# Shaping a nanobody against a bacterial cupin

The target is a bacterial cupin type-2 domain-containing protein: MVIDWSKLPAVPGMRPGSVRRGICADQISAVQIEVAADAEFDGKTHWHEHEQILVVVSGFCKIVIDGQTMTARQGDLVFFPSKSRHAVIGTGPEGCVYYELFAPARPDQLPGWVGSSPLRFD

The starting binder is a nanobody (VHH): ELQLVESGGGLVQAGGSLTVSCAASGSNSRILFAGWSRQAPGKERELVAEILRAGNTNYADTVKGRFTISRDNAKNTLYLQMNSLKPEDTAMYYCAALTFDIEDGRNHKYWGQGTQVTVSG

Folding the sequences together gives this model.
Amino acid sequence: MVIDWSKLPAVPGMRPGSVRRGICADQISAVQIEVAADAEFDGKTHWHEHEQILVVVSGFCKIVIDGQTMTARQGDLVFFPSKSRHAVIGTGPEGCVYYELFAPARPDQLPGWVGSSPLRFD
Amino acid sequence: ELQLVESGGGLVQAGGSLTVSCAASGSNSRILFAGWSRQAPGKERELVAEILRAGNTNYADTVKGRFTISRDNAKNTLYLQMNSLKPEDTAMYYCAALTFDIEDGRNHKYWGQGTQVTVSG
């Protein structure tokens, strides 16, 4: 099936100025993140057991992975190894849109989740 | 579409045991996650236990070691075994399930209507 992001419920993302929509299947989950140009970033990293892929759909974002800062632009694919310490730490003047894929699946990113979060902080 | 029906609640003395169950029916959607939450009078609903599709379980600290979540996929039924019950466990117990619907491409969350557990003494 083709997923229509516009029909999925939106919730606040991790950052003020971001919006998340998501789906969760048996083994994989996906989210779309829209980041406004004026979104706020605190630079705090987190980690989890999940492997993660970030795909930049439009604009660009600044990312830290295990202390290494990089810029990802439209069409780039960023891989986050399991347990890597990471965060999106900035965006461009027009913001960005990116997808994130997780394996195993992350239902905690869906609206109305009342279970535990897999996110860890040092 | 998916319907969740709890049963097995009742009155039990402190130190006793009780099993509540949740039967799921009425959907082709896969259940990805299932769990139990509870709400005592005047309090917020809180997670008690959850079970992932892979079988991993998680428990609230207040019930860990006393409660056990399990499921029977053949019967499409979720269980919560409650041992060493305390008056503080008195609450309405709700089951919940998260599904993925292949027809609309969305996740849906369902709640049962709840079953009352009352622990006296």
């Amino acid at each position: 099936m083709v997923i229509d992001w516009s029909k999925l419920p939106a919730v606040p993302g991790m950052r003020p100025g971001s919006v998340r929509r998501g789906i969760c299947a048996d083994q994989i989950s996906a989210v779309q993140i829209e980041v406004a140009a004026d979104a706020e970033f605190d630079g705090k990293t987190h980690w989890h057991e999940h492997e993660q892929i970030l795909v930049v759909v439009s604009g660009f974002c600044k990312i830290v992975i295990d202390g290494q800062t990089m810029t990802a632009r439209q069409g780039d694919l960023v891989f986050f190894p399991s347990k890597s310490r990471h965060a999106v730490i900035g965006t461009g003047p027009e913001g960005c849109v990116y997808y994130e894929l997780f394996a195993p699946a992350r239902p905690d990113q869906l609206p109305g989740w009342v279970g535990s979060s897999p996110l860890r902080f040092d | 579409e998916l319907q969740l029906v709890e049963s097995g609640g009742g009155l039990v003395q402190a130190g006793g045991s009780l099993t509540v169950s949740c039967a799921a029916s009425g959907s082709n959607s896969r259940i990805l996650f299932a769990g139990w939450s509870r709400q005592a009078p005047g309090k917020e609903r809180e997670l008690v236990a959850e079970i992932l599709r892979a079988g991993n379980t998680n428990y609230a600290d207040t019930v860990k070691g006393r409660f056990t979540i399990s499921r029977d996929n053949a019967k499409n039924t979720l269980y919560l075994q409650m041992n060493s019950l305390k008056p503080e466990d008195t609450a309405m117990y709700y089951c919940a399930a998260l599904t993925f619907d292949i027809e609309d491409g969305r996740n849906h969350k369902y709640w049962g209507q709840g079953t009352q557990v009352t622990v006296s003494g």

The site draws on three stretches of the target. One is the N-terminal region, from Met1 to Pro9. Another is a strand carrying Gly22, Ile23 and Cys24, which runs into a loop at Ala25, Asp26 and Gln27. The third includes Pro104, the helical Pro107 and a loop from Leu110 to Gly115 containing Trp113.

All structures and binding effects described here come from computation, not from experiment. Residues are numbered sequentially along each chain, not by an antibody scheme. Each mutant is built on and compared with the baseline, the best design so far. The first baseline is the starting nanobody, which cannot be placed on the target with confidence.

## 1. Arg106→Lys

Arg106→Lys, in CDR3, leaves computed binding about the same. The replacement keeps a long, positively charged side chain. Neither version has a reliable pose, so there are no contacts to compare, and the starting design remains the baseline.

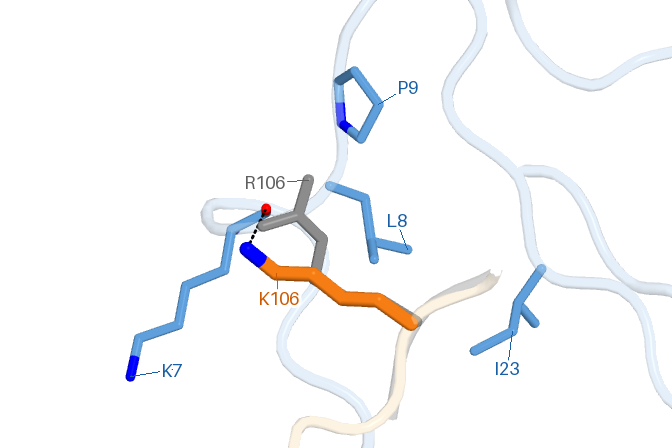
Arg106→Lys near target Lys7, Leu8, Pro9 and Ile23, with the old side chain in gray, the new one in orange and the target's residues in blue. In every panel, a dashed line is a polar contact in that particular model; some don't hold up in repeat predictions, and the text doesn't count them.

## 2. Phe33→Tyr

With Phe33→Tyr in CDR1, the modelled interface improves. The nanobody now takes up a credible pose, with Tyr33 resting against target Trp113. Tyrosine keeps the aromatic ring and adds a hydroxyl, which may suit a tryptophan neighbour that offers both a broad nonpolar face and a polar NH. Tyr33 is carried forward.

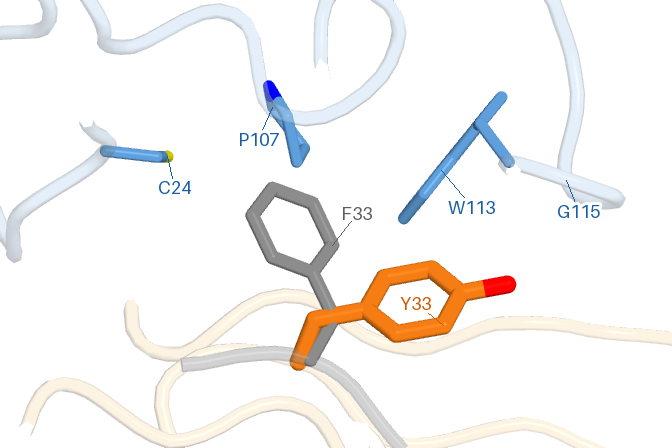
Phe33→Tyr with target Cys24, Pro107, Trp113 and Gly115.

## 3. Phe100→Tyr + Arg106→Lys

The CDR3 pair Phe100→Tyr + Arg106→Lys is predicted to be severely damaging. In the baseline, Phe100 lies against target Met1 and Ile23, and Arg106 against target Leu8. The mutant has no dependable pose. Burying a hydroxyl among nonpolar side chains could be costly, but the lysine may share the blame, since its earlier test was in a design with no pose to lose. Neither is kept.

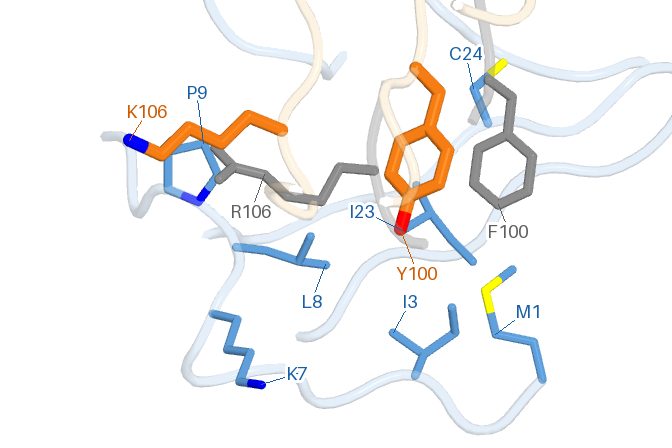
Phe100→Tyr + Arg106→Lys among target residues including Met1, Lys7, Leu8 and Ile23.

## 4. Leu52→Met

Leu52→Met, in CDR2, is predicted to be tolerated, with no clear gain. Leu52 has no consistent partner, whereas the longer, more flexible methionine reaches target Pro107. Binder Glu50 also comes to touch target Ser116. These added contacts do not translate into an advantage, and the baseline keeps leucine.

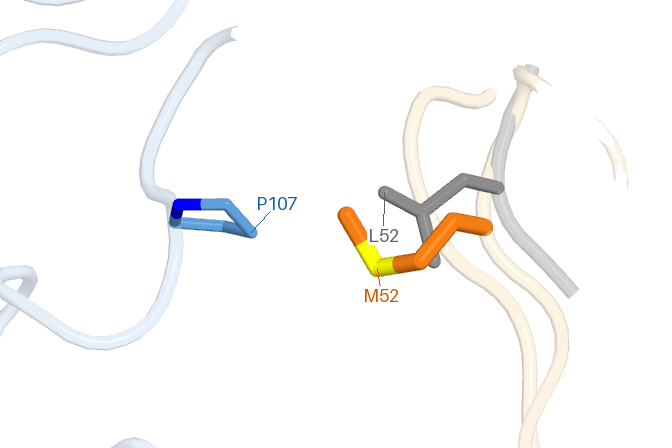
Leu52→Met beside target Pro107.

## 5. Leu32→Tyr

Computed binding goes down with Leu32→Tyr in CDR1. Leu32 sits against target Ala25 and Asp26, and with tyrosine the nanobody's placement becomes uncertain. A plausible reading is that this loop leaves too little room for a rigid aromatic ring. The mutant is set aside.

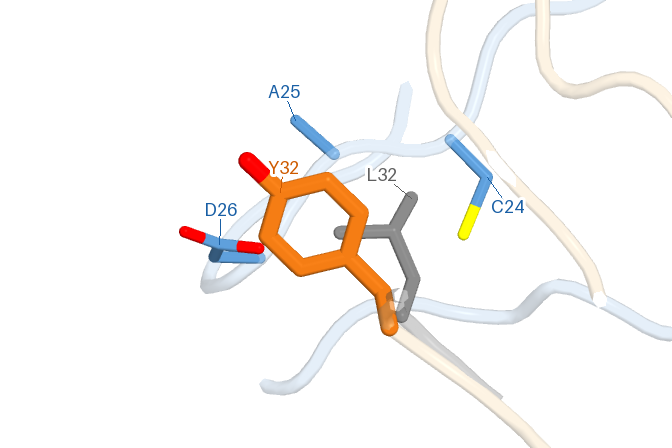
Leu32→Tyr, laid onto the earlier design's pose, with target Cys24, Ala25 and Asp26.

## 6. Lys109→Phe

Computed binding goes up with Lys109→Phe in CDR3. The lysine's hydrogen bond to the backbone of target Gly112 gives way to contact between the phenyl ring and target Val114, and binder Tyr33 additionally meets target Gly115. Exposed hydrogen bonds compete with water, so covering nonpolar surface on this loop may be worth more. Phe109 joins the baseline.

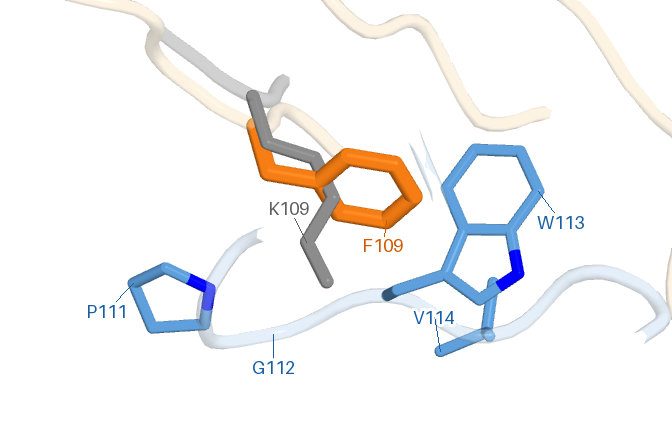
Lys109→Phe with target Pro111, Gly112, Trp113 and Val114.

## 7. Leu32→Phe + Asn107→Tyr

With Leu32→Phe + Asn107→Tyr, the modelled interface deteriorates sharply, and no trustworthy pose remains. In the baseline, Leu32 touches target Cys24, Ala25 and Asp26. Asn107, in CDR3, nestles against target Cys24 and Leu110 and hydrogen-bonds to the Cys24 backbone. Tyrosine is unlikely to reproduce that small amide's geometry, although either new ring could cause crowding. The baseline stands.

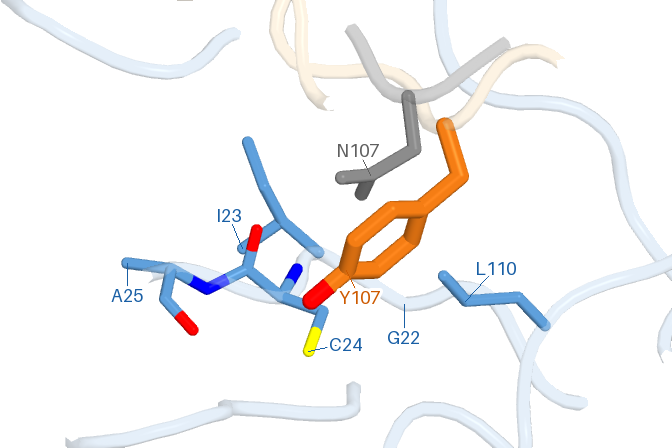
Asn107→Tyr, laid onto the earlier design's pose, with target Gly22 to Ala25 and Leu110.

## 8. Asn58→Ser + Leu98→Pro

Asn58→Ser + Leu98→Pro sends computed binding far down. Asn58, in CDR2, hydrogen-bonds to target Ser116, while Leu98, in CDR3, fits against target Pro107, Leu110 and Trp113. The mutant no longer docks convincingly. Serine may be too short for the bond, and proline both shortens the nonpolar reach and constrains the backbone. Their effects cannot be separated, and both are dropped.

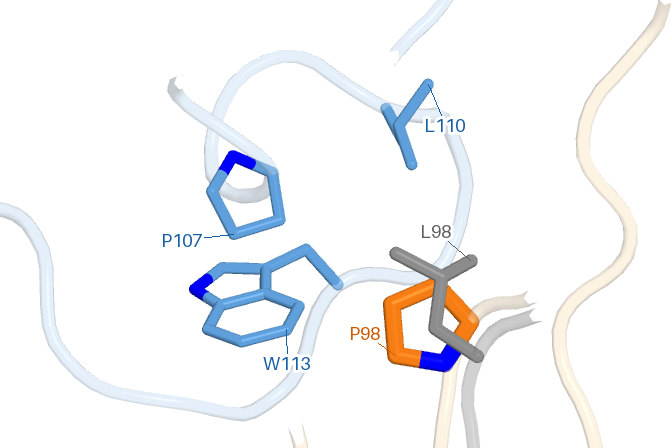
Leu98→Pro with target Pro107, Leu110 and Trp113.

## 9. Leu52→Met + Gly105→Ala

Leu52→Met + Gly105→Ala is predicted to be advantageous. The contacts do not explain why: Leu52 by now touches target Pro107, as does Met52, and CDR3 position 105 only grazes target Met1, Ile3, Leu8 and Ile23 either way. Alanine might steady the loop by restricting its backbone. Methionine alone was neutral, but on an earlier baseline, so the credit remains uncertain. Both are carried forward.

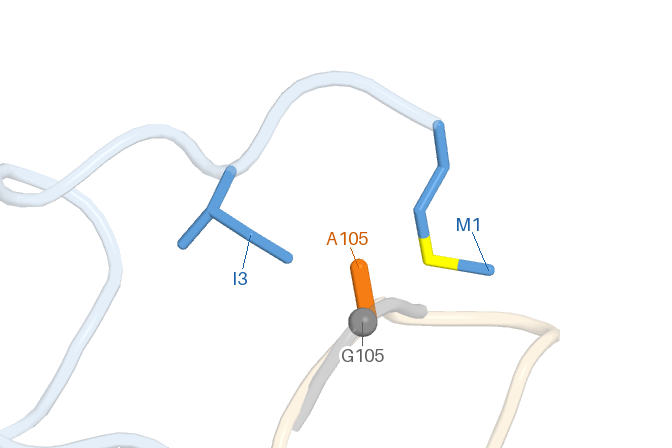
Gly105→Ala near target Met1 and Ile3.

## 10. Ser29→Gly + Leu32→Val + Asn56→Tyr

Computed binding holds about level with Ser29→Gly + Leu32→Val + Asn56→Tyr. Positions 29 (CDR1) and 56 (CDR2) make no lasting contact before or after. The shorter Val32 still touches target Ala25 but gives up Cys24 and Asp26, suggesting that leucine's extra reach is dispensable. The baseline is unchanged.

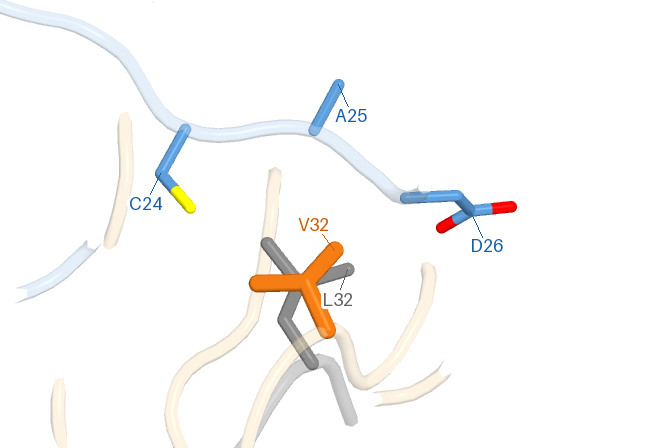
Leu32→Val with target Cys24, Ala25 and Asp26.

## 11. Phe109→Ala

Phe109→Ala is predicted to be damaging. In the current baseline the ring lies against target Gly112 and Trp113, whereas alanine's methyl group only brushes Gly112. Together with the earlier comparison against lysine, this suggests that the position benefits from a large nonpolar surface. Phe109 stays.

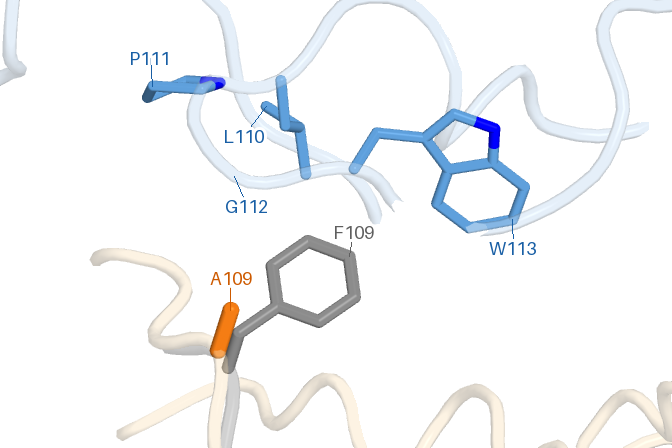
Phe109→Ala with target Leu110, Pro111, Gly112 and Trp113.

## 12. Leu32→Val + Phe100→Leu + Ile102→Phe

With Leu32→Val + Phe100→Leu + Ile102→Phe, the modelled interface improves greatly. Val32 again touches only target Ala25. Leu100 retains contact with target Met1 and Ile23 and adds Ala25, while Phe102, also in CDR3, takes over from isoleucine against Met1. Aromatic rings often pair well with methionine.

The effects spread further. Binder Tyr33 gains contact with target Pro107, and both Tyr33 and Glu50 form hydrogen bonds to target Trp113. In exchange, Glu50 stops hydrogen-bonding to target Ser116, and binder Arg53 loses its salt bridge with target Asp26. Redistributing nonpolar bulk may let the nanobody seat differently, though no single replacement can be credited. All three enter the baseline.

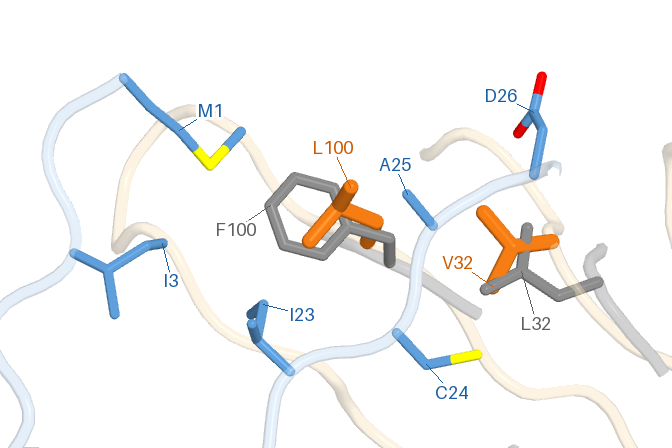
Phe100→Leu + Leu32→Val with target Met1, Ile3 and Ile23 to Asp26.

## 13. Ala105→Asp

Ala105→Asp brings computed binding down. Aspartate still touches target Met1, and binder Leu98 gains contact with target Pro107, but binder Tyr33 and Glu50 lose their hydrogen bonds to target Trp113. A charge beside a nonpolar side chain may shift the pose enough to disturb bonds elsewhere. Ala105 is retained.

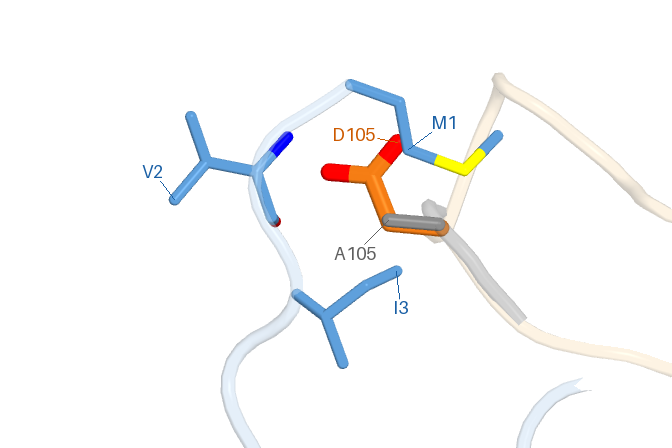
Ala105→Asp near target Met1, Val2 and Ile3.

## 14. Arg53→Leu + Arg106→Ser

Arg53→Leu + Arg106→Ser is predicted to be very damaging. Position 53, in CDR2, still meets target Asp26, but without a complementary charge. Arg106 hydrogen-bonds to the backbone of target Lys7, whereas the short serine merely skims target Leu8 and Ile23.

Binder Arg30 gains contact with Asp26, yet binder Asn107 parts from Ile23, and the hydrogen bonds from Tyr33 and Glu50 to target Trp113 disappear. Losing either arginine could be responsible, and the baseline keeps both.

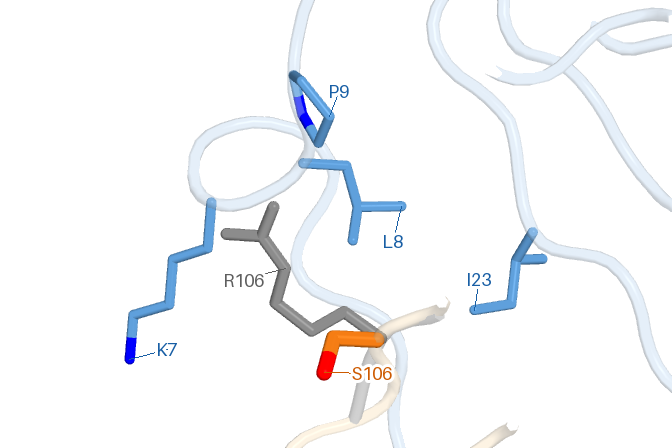
Arg106→Ser with target Lys7, Leu8, Pro9 and Ile23.

## 15. Asn28→Ser + Asn56→Tyr + Ala105→Pro

With Asn28→Ser + Asn56→Tyr + Ala105→Pro, the modelled interface deteriorates. Position 28, in CDR1, has no steady partner in either form. Tyr56 firms up a marginal contact with target Pro104, Pro105 reaches target Ile3 as well as Met1, and binder Arg45 meets target Val114.

However, binder Leu47 leaves target Gly115, and binder Glu50 loses its hydrogen bond to target Trp113. These losses may outweigh the added contacts. None of the replacements is kept.

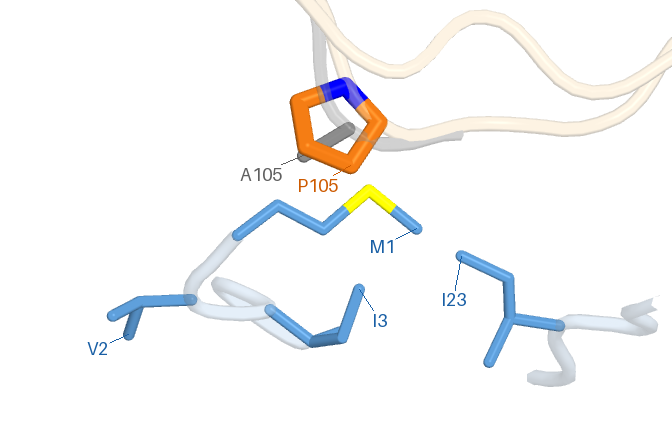
Ala105→Pro with target Met1, Val2, Ile3 and Ile23.

## 16. Arg53→Leu + Arg106→Tyr + Asn107→Ile

For Arg53→Leu + Arg106→Tyr + Asn107→Ile, computed binding goes down steeply and the pose becomes unreliable. In the baseline, Arg53 touches target Asp26, Arg106 bonds to the target's Lys7 backbone, and Asn107 bonds to its Cys24 backbone while lying against Ile23 and Leu110. The more hydrophobic replacements probably cannot preserve these polar anchors, though their separate effects are unknown. The baseline stands.

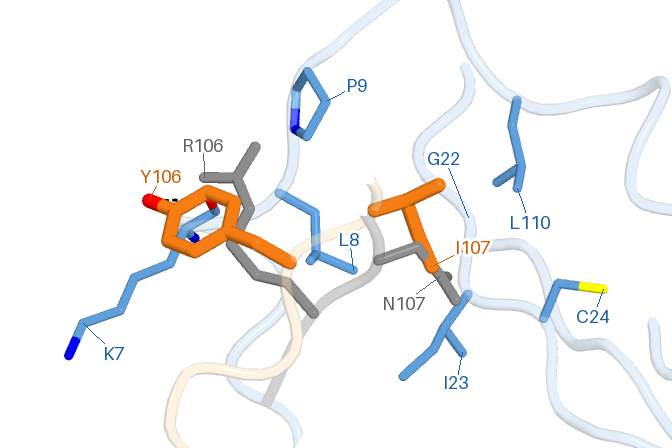
Asn107→Ile + Arg106→Tyr among target residues including Lys7, Ile23, Cys24 and Leu110.

## 17. Phe102→Tyr + Asn107→Leu

Phe102→Tyr + Asn107→Leu is predicted to be highly damaging, leaving no well-defined pose. Tyrosine adds a hydroxyl where Phe102 meets target Met1. Leucine is close to asparagine in size, but its side chain cannot hydrogen-bond to the backbone of target Cys24. This hints that polarity matters at position 107, although Tyr102 may also contribute. Neither is adopted.

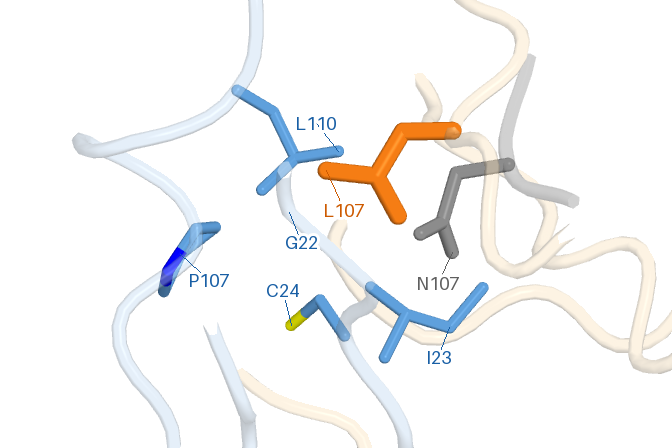
Asn107→Leu, laid onto the earlier design's pose, with target Gly22, Ile23, Cys24, Pro107 and Leu110.

## 18. Ala54→Lys

With Ala54→Lys in CDR2, computed binding goes down. Alanine scarcely reaches target Asp26 and Gln27. Lysine makes fuller contact with both, but no salt bridge appears, and binder Glu50 loses its hydrogen bond to target Trp113. Accommodating the longer side chain may nudge the nanobody out of position. Ala54 stays.

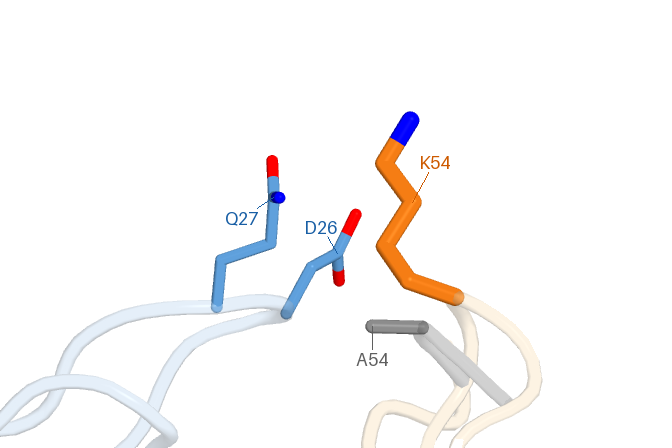
Ala54→Lys beside target Asp26 and Gln27.

## The resulting design

The best design overall is mutant 12: ELQLVESGGGLVQAGGSLTVSCAASGSNSRIVYAGWSRQAPGKERELVAEIMRAGNTNYADTVKGRFTISRDNAKNTLYLQMNSLKPEDTAMYYCAALTLDFEDARNHFYWGQGTQVTVSG

It carries Leu32→Val + Phe33→Tyr + Leu52→Met + Phe100→Leu + Ile102→Phe + Gly105→Ala + Lys109→Phe. Its computed binding is far better than that of the starting nanobody, and its interface is predicted with confidence.

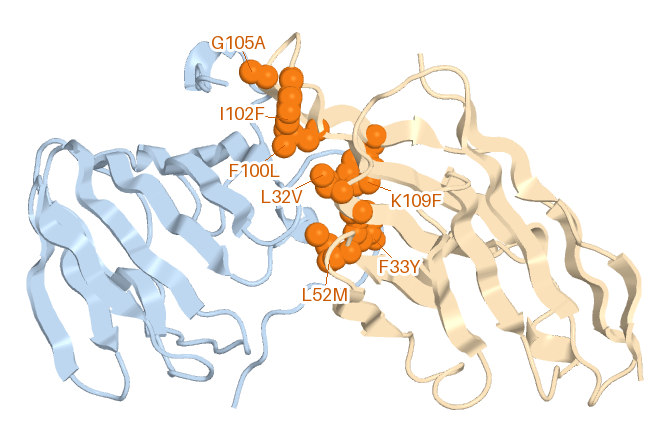
The whole final complex, with the target in pale blue, the binder in pale orange and the side chains that differ from the start as orange spheres.

## What this target wants from a binder

The predictions favor nonpolar cover over target Met1, Ile23 and Ala25, supplied jointly by binder Val32, Leu100, Phe102 and a small Ala105. Around target Trp113 they favor aromatic side chains, with Tyr33 and Phe109 each supported by a single replacement. Binder Met52 on target Pro107, Leu98 on Cys24 and Leu110, and the framework residues Leu47 and Trp111 on Gly115 and Val114 complete the nonpolar surface.

They also favor precisely placed polar groups: binder Tyr33 and Glu50 bonding to target Trp113, the long Arg106 reaching the Lys7 backbone, and the compact Asn107 reaching the Cys24 backbone. Target Asp26 is met by positive charge, with binder Arg30 forming a salt bridge and Arg53 alongside.

The predictions argue against tyrosine at binder position 32, lysine at 54, aspartate at 105 and alanine at 109. Replacing Asn107 or Arg53, shortening Arg106, and introducing proline at 98 or 105 or tyrosine at 100 or 102 also look risky, although those losses come from combined replacements. Extra contact alone is not enough: the favored design covers the nonpolar patches while keeping its hydrogen bonds to target Trp113 intact.